The target is an ASCH domain-containing protein from Bacillales: MEHSMGLYEAPFNSMKARHKTVEVRLNDPKRRKIDIGDTIRFTKLPEDGETLTVEVTALRTYPTFKDMYRDIPAKDMDADNRTIEAMVESTYEIYTQQQEIEWGTLAIEIRLLK

The starting design is a 67-residue minibinder: MEITLDEAFDIAIKLMPDEKPHLKRVRERYGLKAKVSEAAIKKLEEMDKEDRLRDFVLLIRAYGKPR

The site on the target combines a nonpolar surface, formed by Tyr8, Pro46 and Ile94, with charged groups: Glu23 and Arg25 on strands, Asp28 beside the helical Lys30 and Arg31, and Glu93 on another helix. The binder lays its fourth helix across this site, while its second helix and the following loop approach the target's Glu93. All structures and binding outcomes here come from computation, and none has been measured. Each mutant is compared with the parent, meaning the best design so far.

The first mutant combines Y30L, E50D and R54K, and is predicted to diminish binding sharply. In the parent, binder Tyr30 hydrogen-bonds to target Glu93, and binder Glu50 rests against target Asp28 and Lys30. Binder Arg54 forms a salt bridge with target Glu23, hydrogen-bonds to Tyr95, and lies against Arg25, Ile94 and Tyr95. Leucine has no hydroxyl, and the other replacements keep their charge but shorten their reach. The mutant has no reliable placement, so we cannot tell which change matters most.

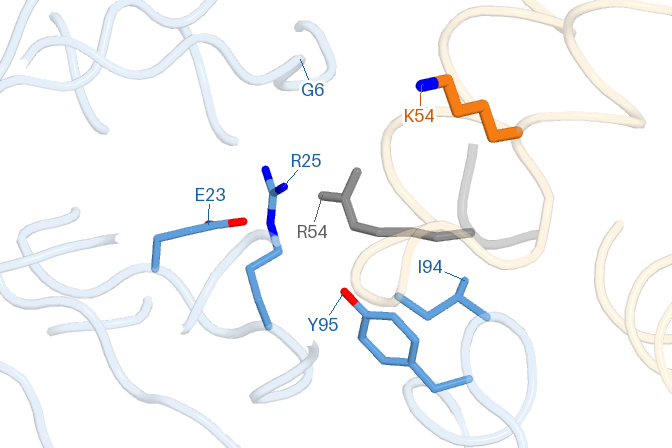
R54K, overlaid on the parent's pose near target Glu23, Arg25 and Tyr95, with the old side chain gray, the new one orange and target residues blue. Each close-up shows one of several predicted models, with close polar atoms joined by dashes; a bond that most other predictions lack is treated as absent in the text.

Together, Y30F, D48F and L53M are predicted to destabilize the complex. Without a hydroxyl, binder Phe30 loses hold of target Glu93. Binder Phe48 gives up the aspartate's salt bridge to target Lys30 and touches Ser4 instead, while Met53 makes no lasting contact. The binder gains packing near target Leu45 and Glu47, but this apparently does not repay the lost polar interactions.

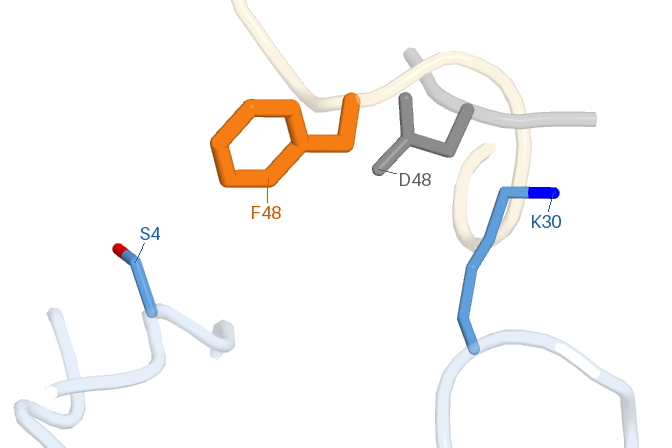
D48F with target Ser4 and Lys30.

Pairing D51E with L53W is predicted to diminish binding greatly. The parent's Asp51, on the fourth helix, forms salt bridges with target Lys30 and Arg31, whereas its Leu53 only grazes the target. A longer acid might misalign those bridges, or tryptophan might crowd the interface, but the mutant cannot be docked with enough confidence to say.

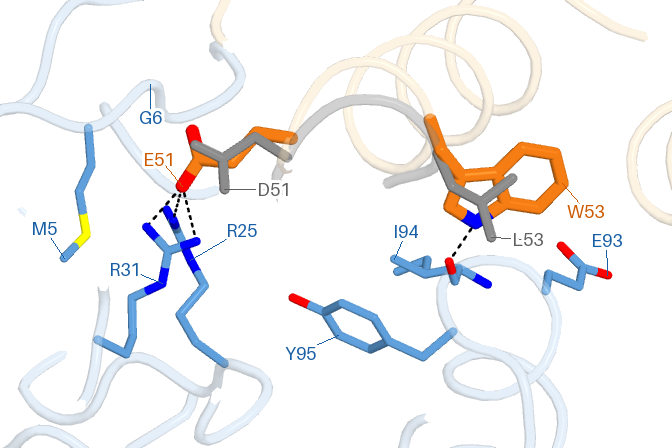
D51E and L53W with target residues including Arg25, Arg31 and Ile94.

For R29K, Y30A and L58K, the prediction is a strongly destabilized complex. Binder position 29 brushes target Glu93 as before, but Ala30 no longer reaches it, and binder Arg61 loses its hydrogen bond to the backbone of target Ser90. Binder Lys58 still lies against target Tyr8 and Ile94, as leucine did. A contact can persist and still be costly: burying a charge against nonpolar side chains is generally unfavorable.

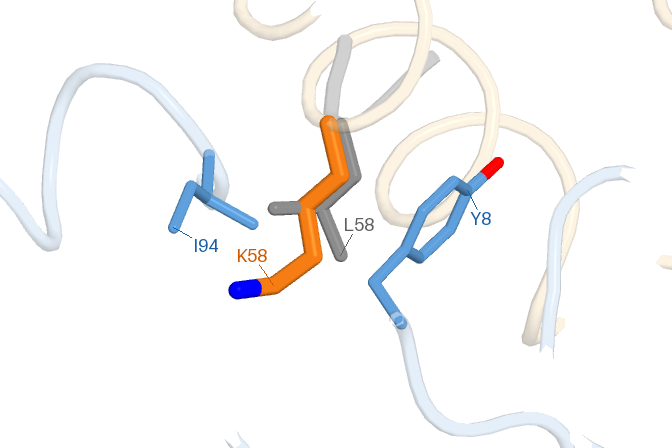
L58K with target Tyr8 and Ile94.

The mutant carrying H22F and G31N is predicted to diminish binding substantially. His22, on the binder's second helix, hydrogen-bonds to the backbone of target Glu93. Phenylalanine cannot do so, and instead sits against target Tyr95 and Thr96. Binder Val26 and Tyr30 also let go of Glu93. Position 31 of the binder has no stable contact either way, although replacing a loop glycine could alter the backbone.

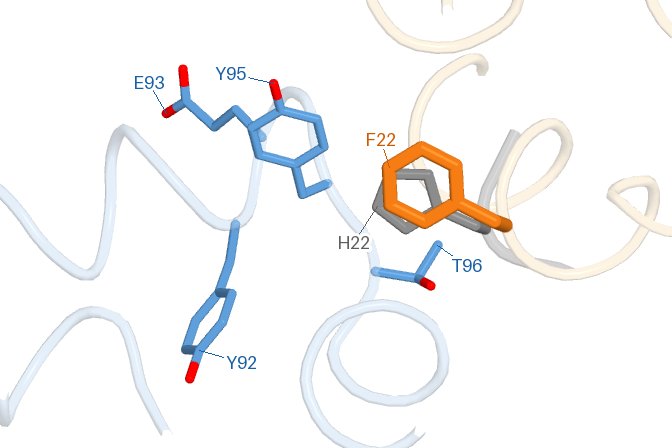
H22F with target Tyr92, Glu93, Tyr95 and Thr96.

With E50I, D51I and L58P, the complex is predicted to be severely destabilized, and no credible pose emerges. The isoleucines remove the binder's acidic groups facing target Lys30 and Arg31. Proline replaces the leucine that covers target Tyr8 and Ile94, and it tends to break helices. Any of these could be responsible.

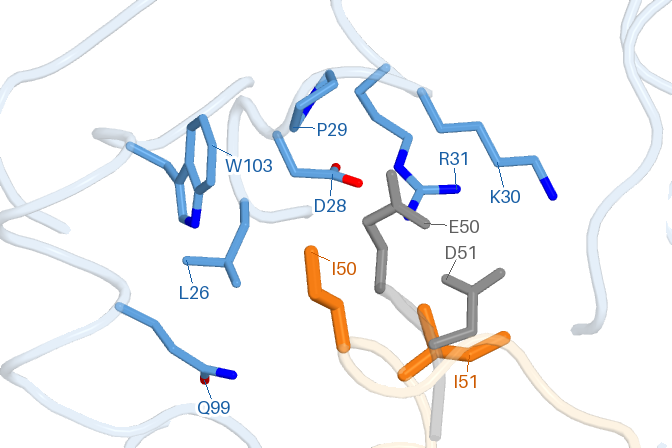
E50I and D51I with target residues including Asp28, Lys30 and Arg31.

On its own, E50Y is predicted to diminish binding drastically. The parent's Glu50 lies against target Asp28 and Lys30, and with tyrosine there the binder has no dependable position. Here the effect belongs to a single mutation. A plausible inference is that a large aromatic ring fits poorly against this charged patch.

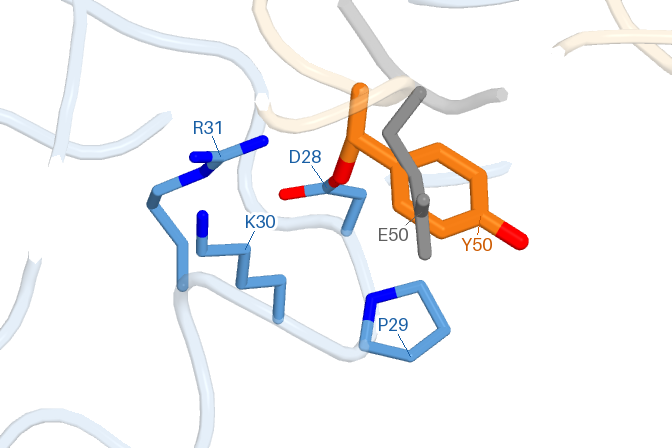
E50Y with target Asp28, Pro29, Lys30 and Arg31.

Next come R25L, R29H and R54L, which are predicted to destabilize the complex greatly. Binder Arg25 and Arg29 have little or no contact with the target in the parent, so suspicion falls on position 54, where leucine can neither pair with target Glu23 nor hydrogen-bond to Tyr95. With several changes and no trustworthy pose, this remains a suspicion.

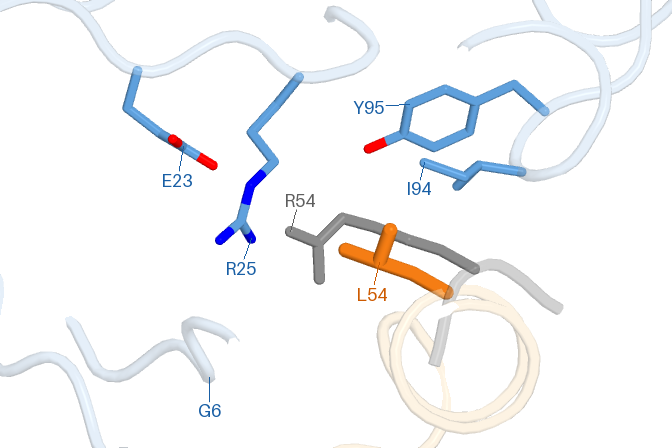
R54L with target Glu23, Arg25, Ile94 and Tyr95.

Y30H leaves predicted binding essentially unchanged, and the parent is retained. Histidine in this binder loop keeps the hydrogen bond to target Glu93, though not the tyrosine's packing against it. This suggests that donating a hydrogen bond is the main job at position 30, something leucine, phenylalanine and alanine side chains cannot do.

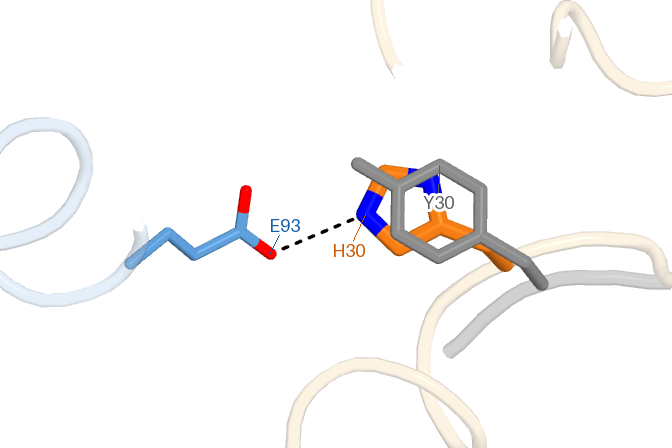
Y30H with target Glu93.

Combining R29N, E50H and R54D is predicted to diminish binding steeply. Asp54 brings a negative charge to where the binder's arginine paired with target Glu23, so repulsion may replace attraction. His50 puts a ring beside target Asp28 and Lys30, while Asn29 alters a marginal contact with target Glu93. The pose is too uncertain to test these explanations.

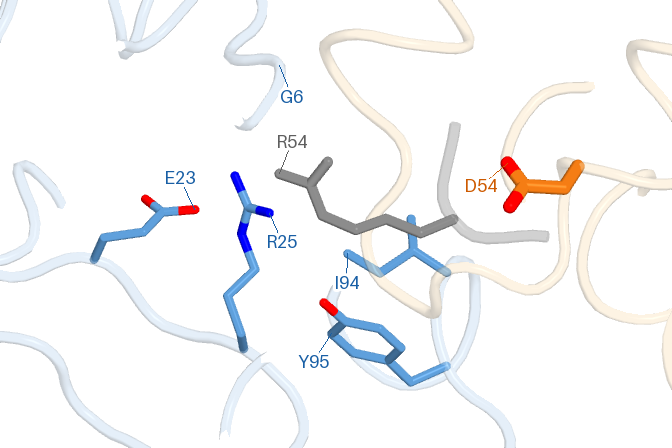
R54D, overlaid on the parent's pose, with target Glu23, Arg25 and Tyr95.

The single mutation A40Y is predicted to boost binding greatly. Ala40, on the binder's third helix, only skims target Glu47, whereas tyrosine reaches Pro46 and packs against it. Aromatic rings often sit well on proline, and the added buried surface probably explains the gain. Binder Leu59 also acquires a backbone hydrogen bond with target Tyr8, while binder Val26 slips off target Glu93. This mutant becomes the parent.

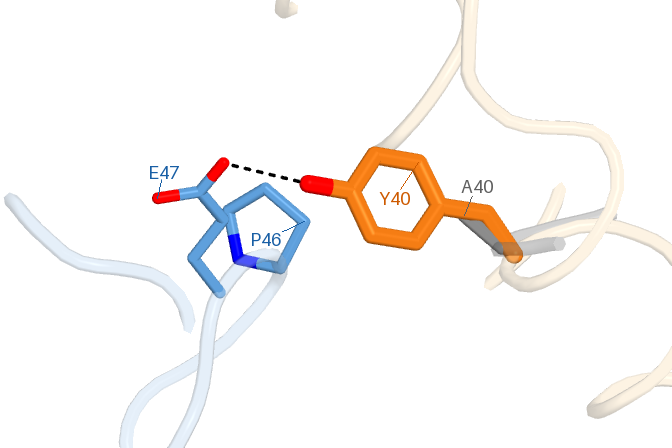
A40Y with target Pro46 and Glu47.

Adding D55N and A62L is predicted to stabilize the complex. Binder Asn55 preserves the backbone hydrogen bond with target Tyr8 and now packs against that residue too. Binder Leu62 covers target Tyr8 and Pro46, where alanine scarcely reached Tyr8. Nearby, binder Leu59 exchanges its hydrogen bond with Tyr8 for packing, and binder Tyr63 leaves Pro46. Fuller coverage of this nonpolar patch, with less charge beside it, is a reasonable explanation, though the contributions cannot be separated. Both mutations are carried forward.

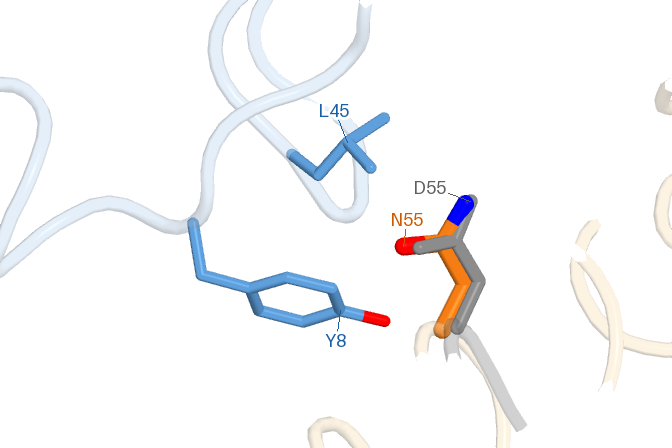
D55N with target Tyr8 and Leu45.

R54K with R61V is predicted to destabilize the complex markedly. Binder Lys54 stays close to the positive target Arg25, yet loses the salt bridge to Glu23 and the hydrogen bond to Tyr95. Keeping the charge does not reproduce arginine's reach or geometry. Binder Val61, meanwhile, forfeits the arginine's hydrogen bonds to target Ser90 and its salt bridge to Glu93, and other binder packing around Glu93 falls away.

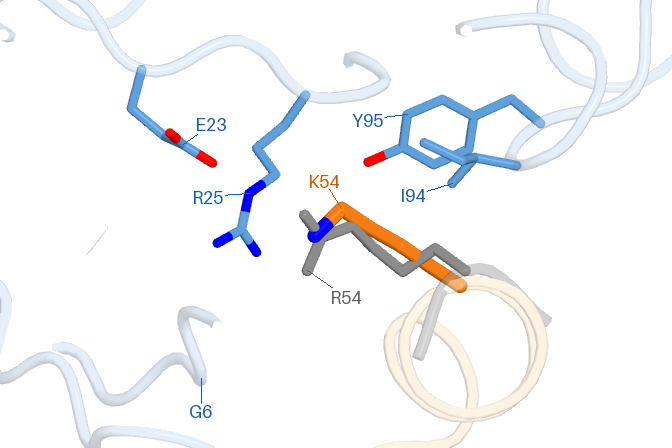
R54K with target Glu23, Arg25, Ile94 and Tyr95.

A mutant with R54V and L62F is predicted to diminish binding. Binder Val54 still touches target Ile94 and Tyr95 but makes none of the arginine's polar interactions. Binder Phe62 covers the same target residues as leucine, Tyr8 and Pro46, although a hydrogen bond that the parent's Tyr40 makes to Tyr8 disappears. Losing Arg54 is the likelier cause, but the larger ring may contribute.

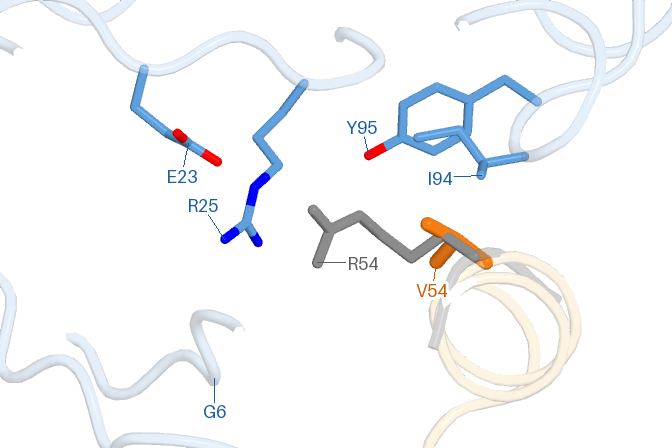
R54V with target Glu23, Arg25, Ile94 and Tyr95.

The set E19R, L58Q and L59H is predicted to destabilize the complex. Binder Arg19, in a loop, gains contact with target Gln99. Binder Gln58 keeps target Tyr8 but loses Ile94, and binder His59 trades packing on Tyr8 and Pro46 for a hydrogen bond to Tyr8. Binder Tyr40 loses its contacts with both Tyr8 and Pro46. New polar interactions seem a poor substitute for nonpolar coverage here.

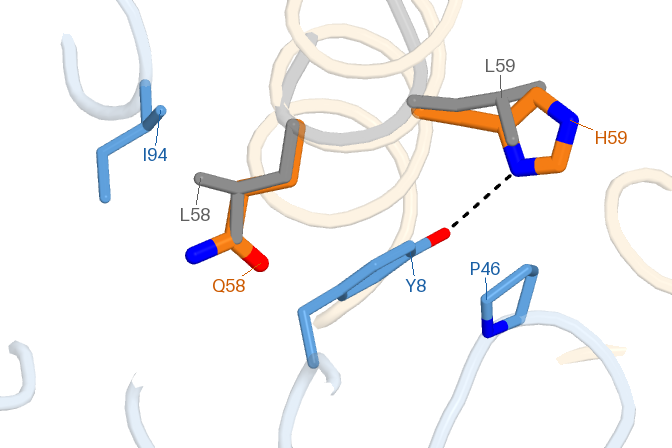
L58Q and L59H with target Tyr8, Pro46 and Ile94.

Introducing E45D, E50N and L62M is predicted to boost binding. The parent's Glu50 sits near a like charge, target Asp28, and neutral Asn50 hydrogen-bonds to that residue instead. Binder Met62 maintains the packing on target Tyr8 and Pro46, and binder position 45 stays out of steady contact. Binder Asp48 loses its salt bridge to target Lys30 and now lies near Asp28. Relieving repulsion with a small polar side chain may explain the gain, but E50N is not tested alone. All three mutations are kept.

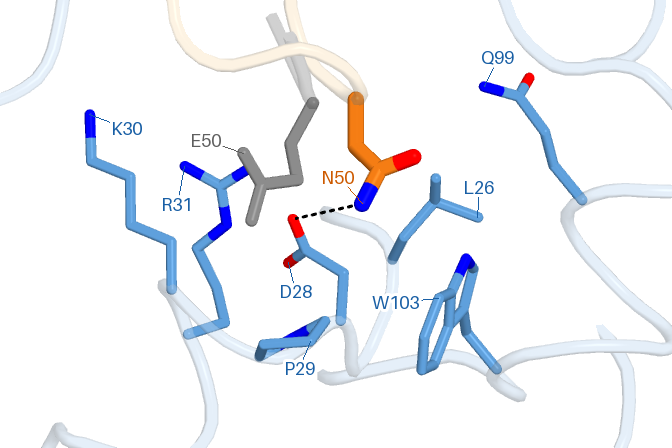
E50N with target residues including Asp28, Lys30 and Arg31.

This mutant is the best design overall, with a confidently modelled interface and much better predicted binding than the start. Relative to the starting sequence, it carries A40Y, E45D, E50N, D55N and A62M: MEITLDEAFDIAIKLMPDEKPHLKRVRERYGLKAKVSEAYIKKLDEMDKNDRLRNFVLLIRMYGKPR

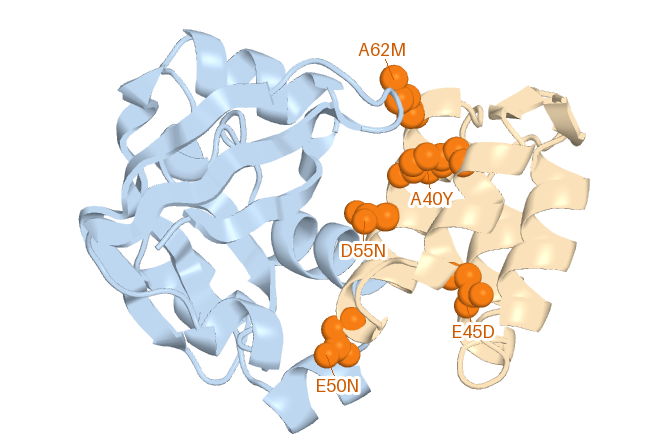
The whole final complex, with the target pale blue, the binder pale orange and side chains that differ from the start shown as orange spheres.

For this target, the predictions favor covering Tyr8, Pro46 and Ile94 with nonpolar surface. The binder does so with Tyr40, the best-supported gain, together with Leu58, Leu59 and leucine or methionine at position 62, while neutral Asn55 keeps a backbone hydrogen bond with target Tyr8.

Around that patch, the predictions favor precisely placed polar groups. Binder Arg54 engages target Glu23 and Tyr95, and binder Arg61 engages target Ser90 and Glu93. Hydrogen-bond donors on the binder, histidine at 22 and tyrosine or histidine at 30, also hold Glu93. Binder Asp51 pairs with target Lys30 and Arg31, and a small neutral donor such as asparagine at 50 suits target Asp28.

The predictions argue against a bulky ring at binder position 50. Less firmly, because these changes come only in combinations, they also disfavor replacing Arg54 or Arg61, removing the donors that face target Glu93, and putting polar side chains or proline in place of the leucines on the nonpolar patch.